# Fitting a helical minibinder to Variovorax FliT

This site posed a problem of mixed chemistry: a long helical surface on which leucine, valine and methionine side chains lay beside arginines, glutamates and glutamines. A binder had to cover the nonpolar patches without stranding the polar groups between them. The target was the flagellar protein FliT from Variovorax, and the starting design was a 73-residue minibinder that laid two helices against it.

Target sequence: MNEEDEMARGSEVLHCYSRLAQYASSMAALAVARDWGRLPELELNCAVMIERLKGLPAPETLPEQLRDEARVLIQRIRADQETVVQLVRPQLQSLLSNMGTLNAQKNLSDAYGGTH

Starting binder sequence: DDIFIKIAKEMAKEMAKMISELEEILEEAEKKDGKESEKEKEEAKELAKALSAIFKIFLESYRQMMRYLSSQQ

The two are predicted to dock like this:
Amino acid sequence: MNEEDEMARGSEVLHCYSRLAQYASSMAALAVARDWGRLPELELNCAVMIERLKGLPAPETLPEQLRDEARVLIQRIRADQETVVQLVRPQLQSLLSNMGTLNAQKNLSDAYGGTH
Amino acid sequence: DDIFIKIAKEMAKEMAKMISELEEILEEAEKKDGKESEKEKEEAKELAKALSAIFKIFLESYRQMMRYLSSQQ
């Protein structure tokens, strides 16, 4: 493998993870803002980058320095994904509570005449 | 073991559990057609769909990232 091919493949790997880090940061910002409806706008962008990564060579074929750069990006992606997960947890509890509220609506209907 | 691998595996398990819970919410929302609060039902359904899709994407990215976390050996 010549240096041009190795450099081009490493650049593509770093490009893909750099874009994923950008999208993960945007998703975390949307989660902080509770702008859940816009999260799906980033889904296709992420999917495209993930599919490109699947077609790229295994990490052990890349120079150590490029692998280290990718790991830095991966840590950032993981941290932002963790932020999204942590912010979704109370929203998920709210959704589950709303489902319990919908079931409790018949209980509330039974008490409606007493509290109106 | 690599601490990042442990954290990543734990996060993947949490996301899988949350996807399952979101899909249950979607199924329950579809069953409750005809109840009042149709706007609230539609918002919950749309939110659960969006979050489930996003977490599935996170899990797929995970499989690629794990190749780099485990390559230190």

All structures and binding outcomes here were predicted from models of the complex, and none was measured. Each candidate carried one change to the current lead, the best design up to that point.

## The rim near target Arg71 and Gln75

The first candidate, S71N, replaced a serine on the binder's second helix that hydrogen-bonded to target Arg71. Versus the current lead, it was predicted to bind about equally well. The asparagine made no steady target contact, suggesting that this peripheral hydrogen bond contributed little.

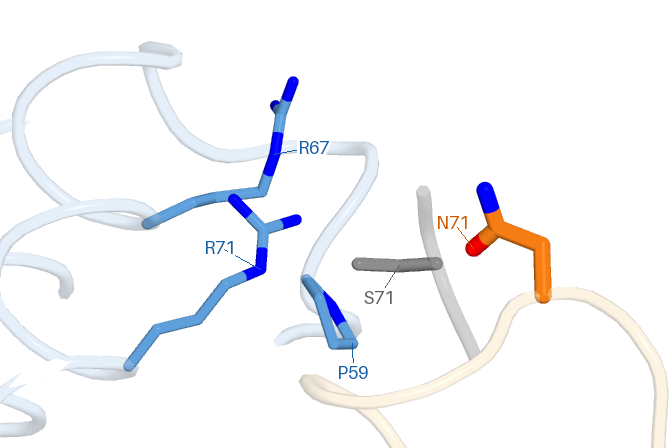
S71N is shown near target Pro59, Arg67 and Arg71, with the old side chain gray, the new one orange and target residues blue, as in all the close-ups. These views use one predicted model apiece and draw its polar contacts as dashes; some don't hold up in repeat predictions, and the text doesn't count them.

F4I altered binder Phe4, which rested against target Gln75 near the start of the first helix. This variant probably bound about as well as the lead, according to the models. Isoleucine kept the contact, so an aromatic ring appeared unnecessary.

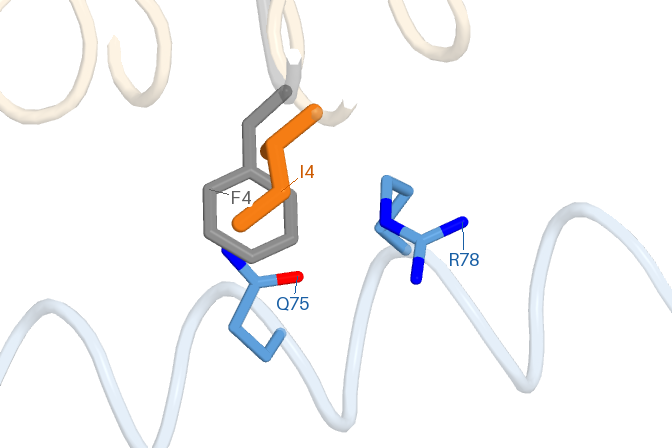
F4I is shown with target Gln75 and Arg78.

F4L put leucine in place of the same ring beside target Gln75. With it introduced, the computed verdict was no change in binding. Leucine only grazed target Gln75 and Arg78, implying that close packing here mattered little.

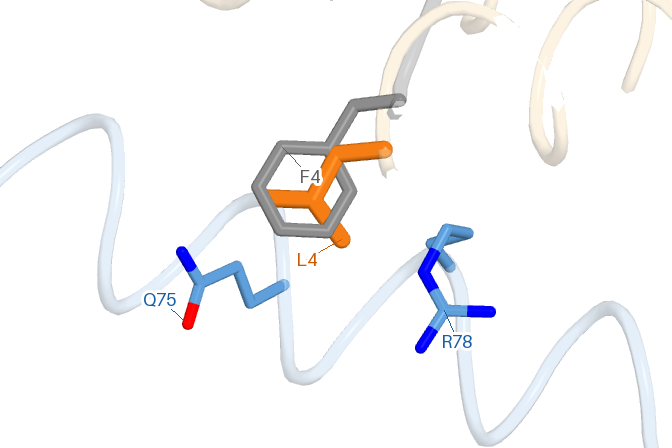
F4L is shown with target Gln75 and Arg78.

Q72F changed a glutamine near the binder's C-terminus that lay against target Arg71. Swapping it in left the binder with much the same predicted affinity. The ring touched target Arg67 as well as Arg71, while binder Glu21 lost contact with target Leu92. Aromatic rings can stack on arginine, but this brought no evident net gain, and the starting design remained the lead.

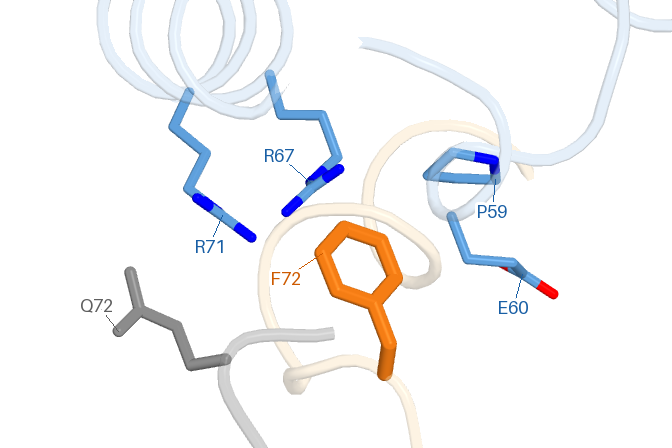
Q72F is shown with target Pro59, Glu60, Arg67 and Arg71, with the old binder laid onto the new pose.

## The nonpolar face from target Met27 to Met99

L22H replaced a first-helix leucine that packed against target Leu92. The predicted result was a large setback. Histidine still reached Leu92, and binder Phe58 gained target Val85, but binder Met18 lost target Val85 and Val88, and binder Met11 lost target Gln81. A polar, flat ring probably fitted this greasy patch poorly and disturbed the packing along the helix.

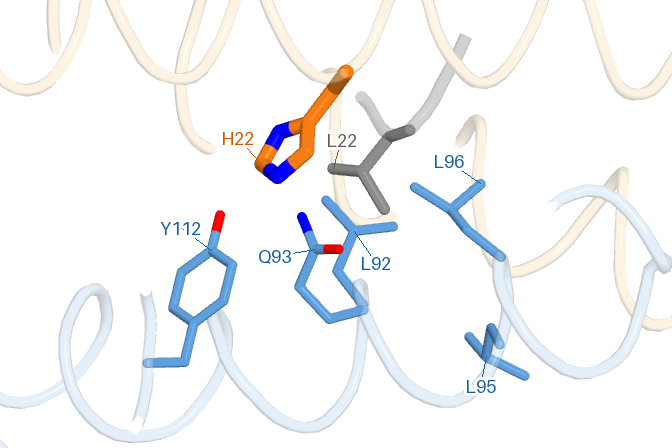
L22H is shown with target Leu92, Gln93, Leu95, Leu96 and Tyr112.

I54Q changed a second-helix isoleucine seated against target Met27 and Leu39. Versus the current lead, it was predicted to bind far worse. The model gave no reliable arrangement of the complex, so new contacts could not be assigned. A plausible cause was the cost of burying an amide among side chains that offered it no good hydrogen-bond partner.

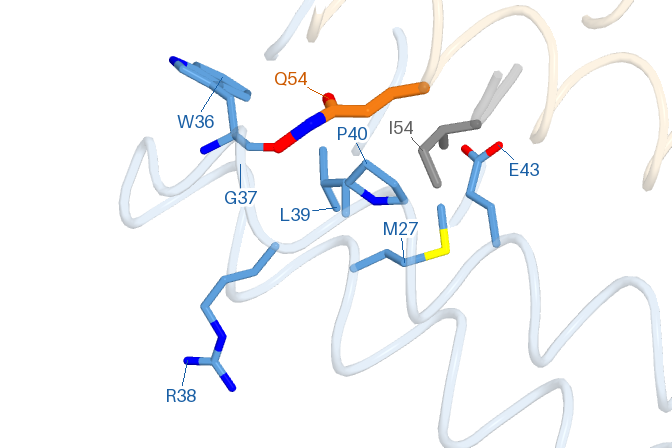
I54Q is shown with target Met27, Trp36, Leu39, Pro40 and Glu43.

L51F enlarged a second-helix leucine whose only steady partner was target Val88. In the models, this variant probably bound better, and it became the current lead. The ring kept Val88 and reached target Trp36, Leu39 and Gln91, the last of which binder Leu47 gave up. Binder Glu21 also gained target Leu96, and binder Phe58 gained target Val85. Phenylalanine apparently filled a largely hydrophobic space that leucine had left partly empty.

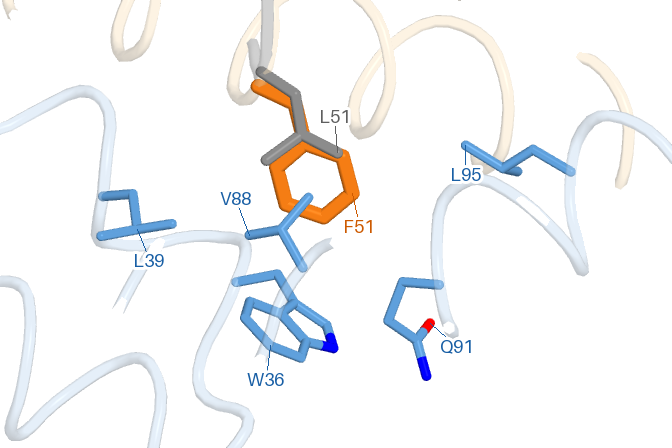
L51F is shown with target Trp36, Leu39, Val88, Gln91 and Leu95.

E28L, made like the following candidates on the L51F lead, replaced a first-helix glutamate lying against target Met99. With leucine introduced, the computed verdict was no change. The new side chain only brushed Met99, which may explain why a more hydrophobic residue earned nothing.

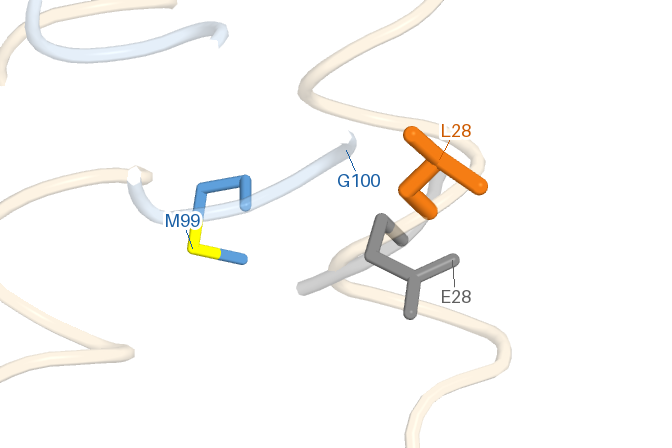
E28L is shown with target Met99 and Gly100.

## The middle of the site and the binder's first helix

F58L shrank a second-helix residue that contacted target Met27, Gln81, Val84 and Val85. Swapping it in produced a far weaker predicted binder. Leucine retained only Gln81, and the binder shifted. Its Met18 lost target Val85 and Val88 and its Ile7 lost target Arg78, although its Ala44 gained target Met99. The smaller side chain probably could not span the pocket.

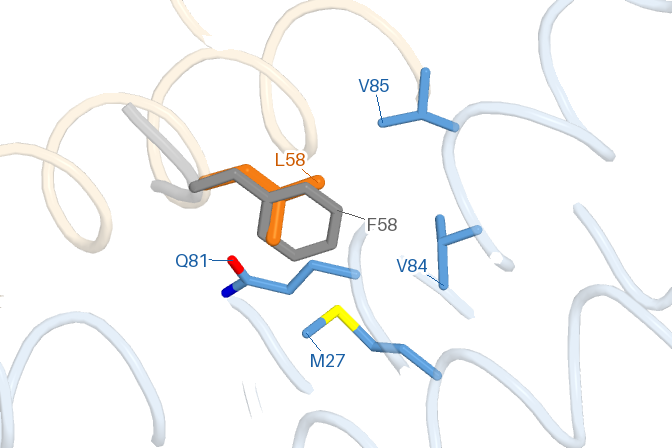
F58L is shown with target Met27, Gln81, Val84 and Val85.

E10P placed proline in the first helix, where binder Glu10 had no steady target contact. The change was predicted to be neutral. Proline likewise made no lasting contact; binder Glu14 added packing against target Arg89, while binder Phe58 and Leu69 lost target Val85 and Ile74, respectively. Proline usually disrupts helices, and the contacts did not explain why it was tolerated.

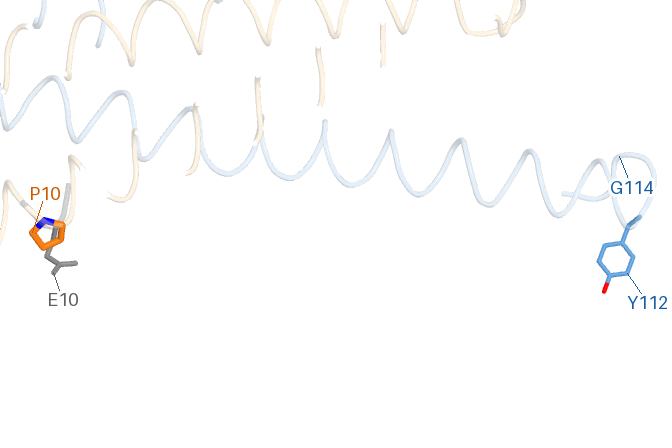
E10P is shown with target Tyr112 and Gly114.

F58W put a larger ring into the pocket formed by target Met27, Gln81, Val84 and Val85. Versus the current lead, it was predicted to bind far worse. Tryptophan kept all but Val85, yet the binder moved. Its Phe4 and Met11 changed partners, and the salt bridge from its Glu14 to target Arg89 broke. Taken with F58L, this suggested a pocket closely matched to phenylalanine in size and shape.

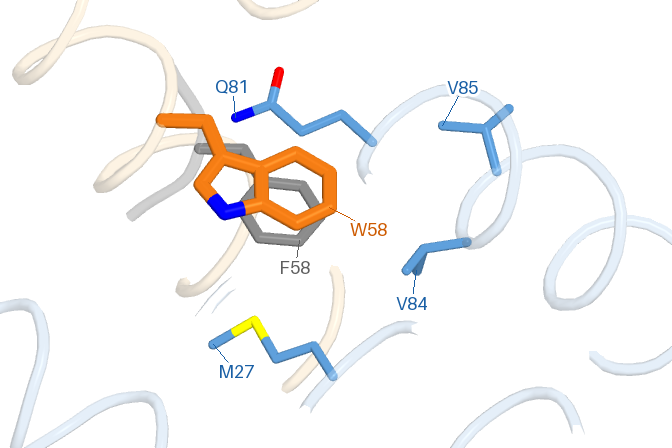
F58W is shown with target Met27, Gln81, Val84 and Val85.

I3V trimmed an isoleucine near the binder's N-terminus that had no steady partner on the target. The modelled variant probably bound about as well as the lead. Valine also stayed clear of the target, consistent with a position outside the interface.

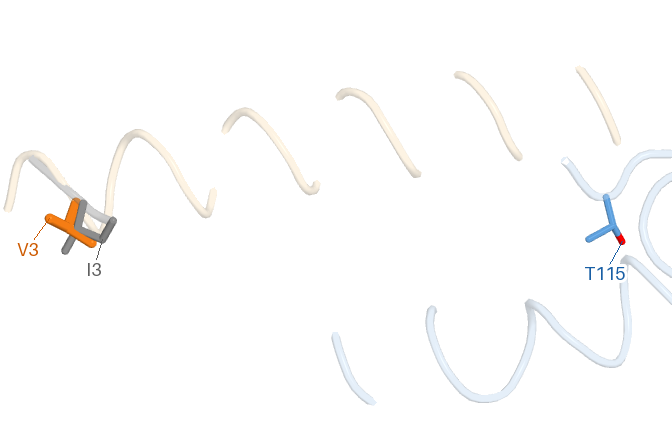
I3V is shown with target Thr115.

E14R reversed the charge of the binder glutamate paired with target Arg89. With arginine introduced, the computed verdict was severe impairment. It formed a salt bridge with target Glu82 instead, and the binder shifted, its Met15 and Met18 losing target Val85 and Val88, respectively. Repulsion from Arg89 and attraction to Glu82 may have pulled the helix out of register, at a cost the new ion pair did not repay.

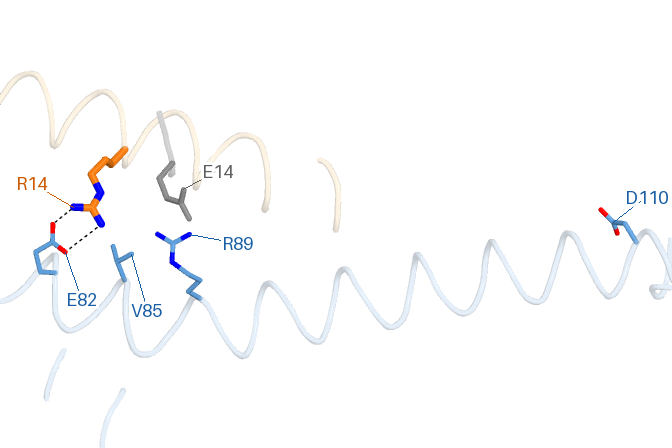
E14R is shown with target Glu82, Val85, Arg89 and Asp110.

## Along both helices, from target Tyr17 to Val85

Y68F removed the hydroxyl from a second-helix tyrosine that sat among target Val13, Tyr17, Pro59, Leu62, Ala70 and Ile74 and made a backbone hydrogen bond with target Arg71. Swapping it in left predicted binding about the same. Phenylalanine kept that packing and added target Arg67, while the hydrogen bond disappeared and binder Met18 lost target Val88. The ring therefore seemed to matter more than the hydroxyl.

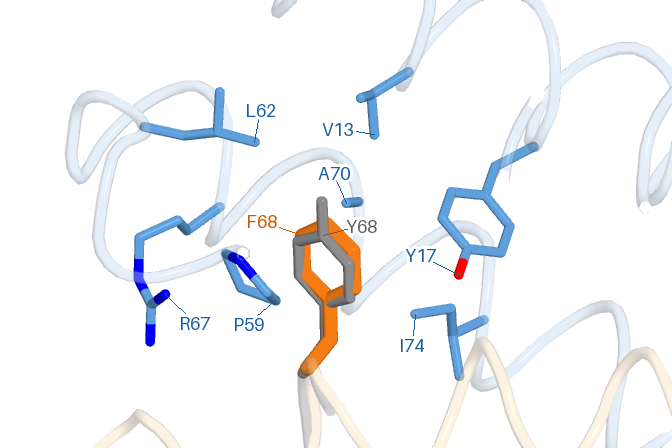
Y68F is shown with target Val13, Tyr17, Pro59, Leu62, Arg67, Ala70 and Ile74.

E10K reversed the charge at binder Glu10, which had no regular contact with the target. The prediction was a neutral change. Lysine found no partner either, so charge appeared unimportant at this position.

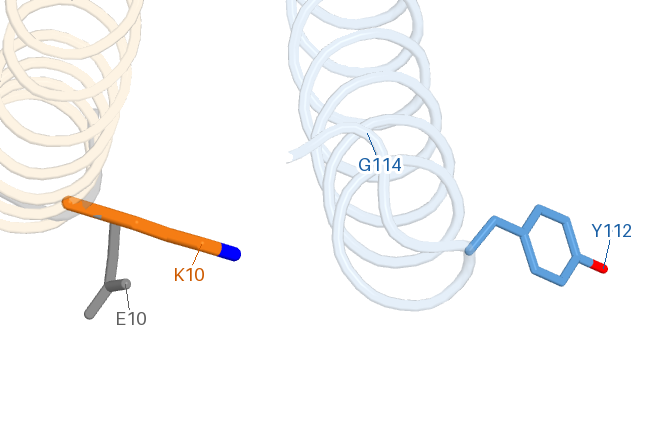
E10K is shown with target Tyr112 and Gly114.

K17F replaced a first-helix lysine that also lacked a steady target contact. Versus the current lead, it was predicted to bind worse. The ring found no partner, and although binder Tyr62 gained a hydrogen bond to target Gln81, binder Met18, Glu21 and Ile25 lost target Val88, Leu96 and Met99, respectively. The effect seemed indirect, and the contacts did not reveal how it arose.

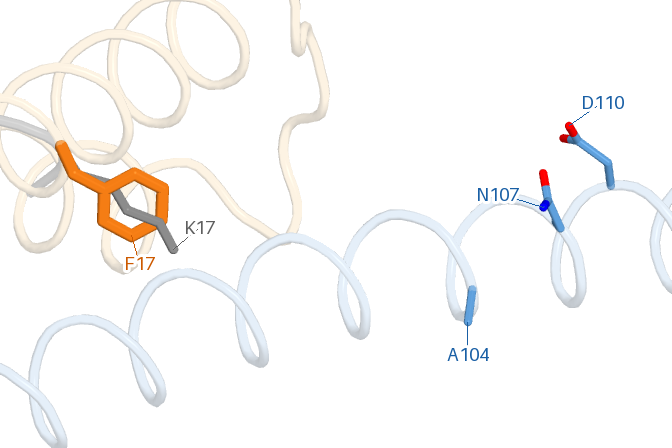
K17F is shown with target Ala104, Asn107 and Asp110.

M15Q exchanged a first-helix methionine resting on target Val85 for a polar residue of similar length. The models indicated that this variant probably bound far worse. Glutamine scarcely reached Val85, and the binder shifted. Its Phe51 gained target Leu92, but its Met18 lost target Val88 and Leu92, and its Glu14 no longer paired with target Arg89. Methionine had probably helped seat the helix through nonpolar packing that an amide could not reproduce.

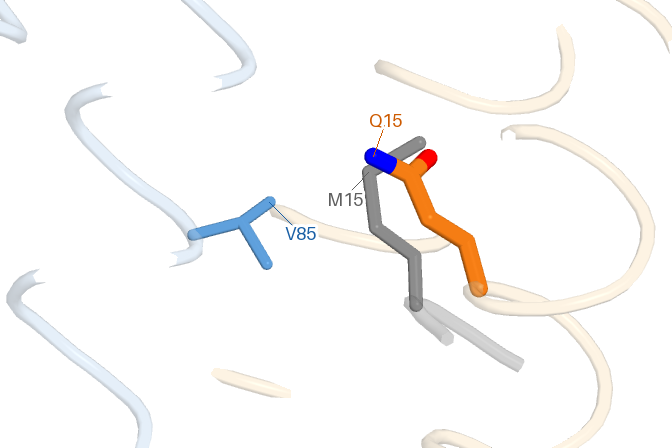
M15Q is shown with target Val85.

M65Q made the same exchange on the second helix, where binder Met65 lay against target Tyr17, Ile74 and Ile77. With it introduced, the computed verdict was improvement, and this candidate became the current lead. Glutamine packed against target Ile74 and Arg78 and hydrogen-bonded to target Arg78 and Gln81. Binder Arg67 gained a hydrogen bond to the backbone of target Leu53, while binder Ile7, Phe51 and Ser61 lost packing against target Arg78, Leu39 and Ile50, respectively. Unlike at position 15, the amide found polar partners, which probably outweighed the lost nonpolar contacts.

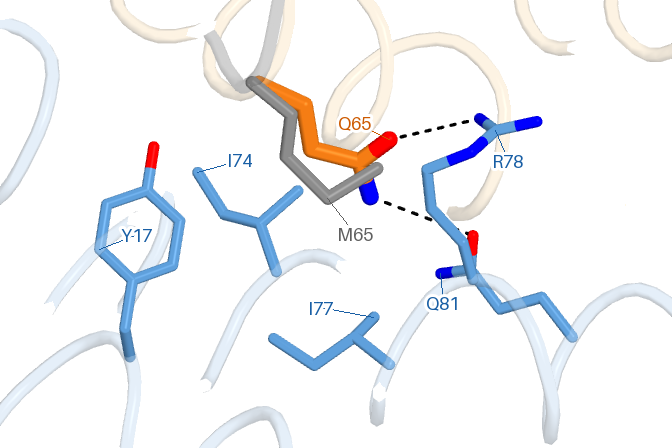
M65Q is shown with target Tyr17, Ile74, Ile77, Arg78 and Gln81.

## The complete interface

The best design overall combined L51F and M65Q. It was predicted to bind far better than the starting design, and its interface was modelled with confidence.

Final binder sequence: DDIFIKIAKEMAKEMAKMISELEEILEEAEKKDGKESEKEKEEAKELAKAFSAIFKIFLESYRQQMRYLSSQQ

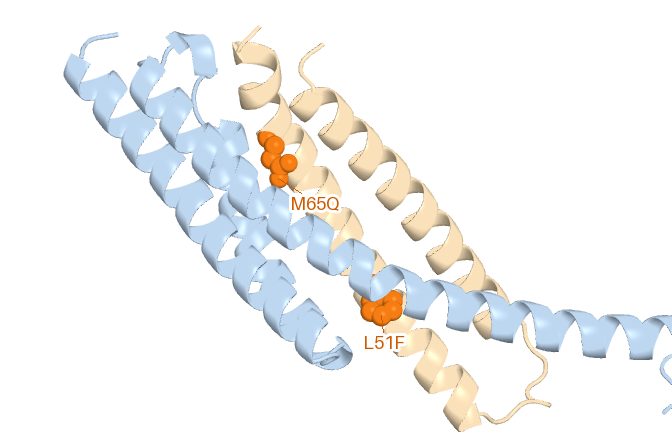
The whole final complex is shown with the target pale blue, the binder pale orange and the side chains that differ from the start as orange spheres.

The predictions favored a well-fitted hydrophobic core. On the binder's second helix, that meant Phe51 against target Trp36 and Val88, Ile54 against target Met27 and Leu39, and Phe58 against target Met27, Val84 and Val85. On the first helix, it meant nonpolar Met15 and Leu22 against target Val85 and Leu92. Binder Met18 was never varied, but its packing loosened in several weaker candidates, as well as in one neutral one.

Polar side chains were favored where they had suitable partners: binder Glu14 opposite target Arg89, and binder Gln65 beside target Arg78 and Gln81. Either tyrosine or phenylalanine served at binder position 68, and positions 3, 4, 10, 28, 71 and 72 tolerated the changes tried without predicted gain. The models argued against polar replacements at binder positions 15, 22 and 54, a smaller or larger residue at 58, a positive charge at 14, and phenylalanine at 17.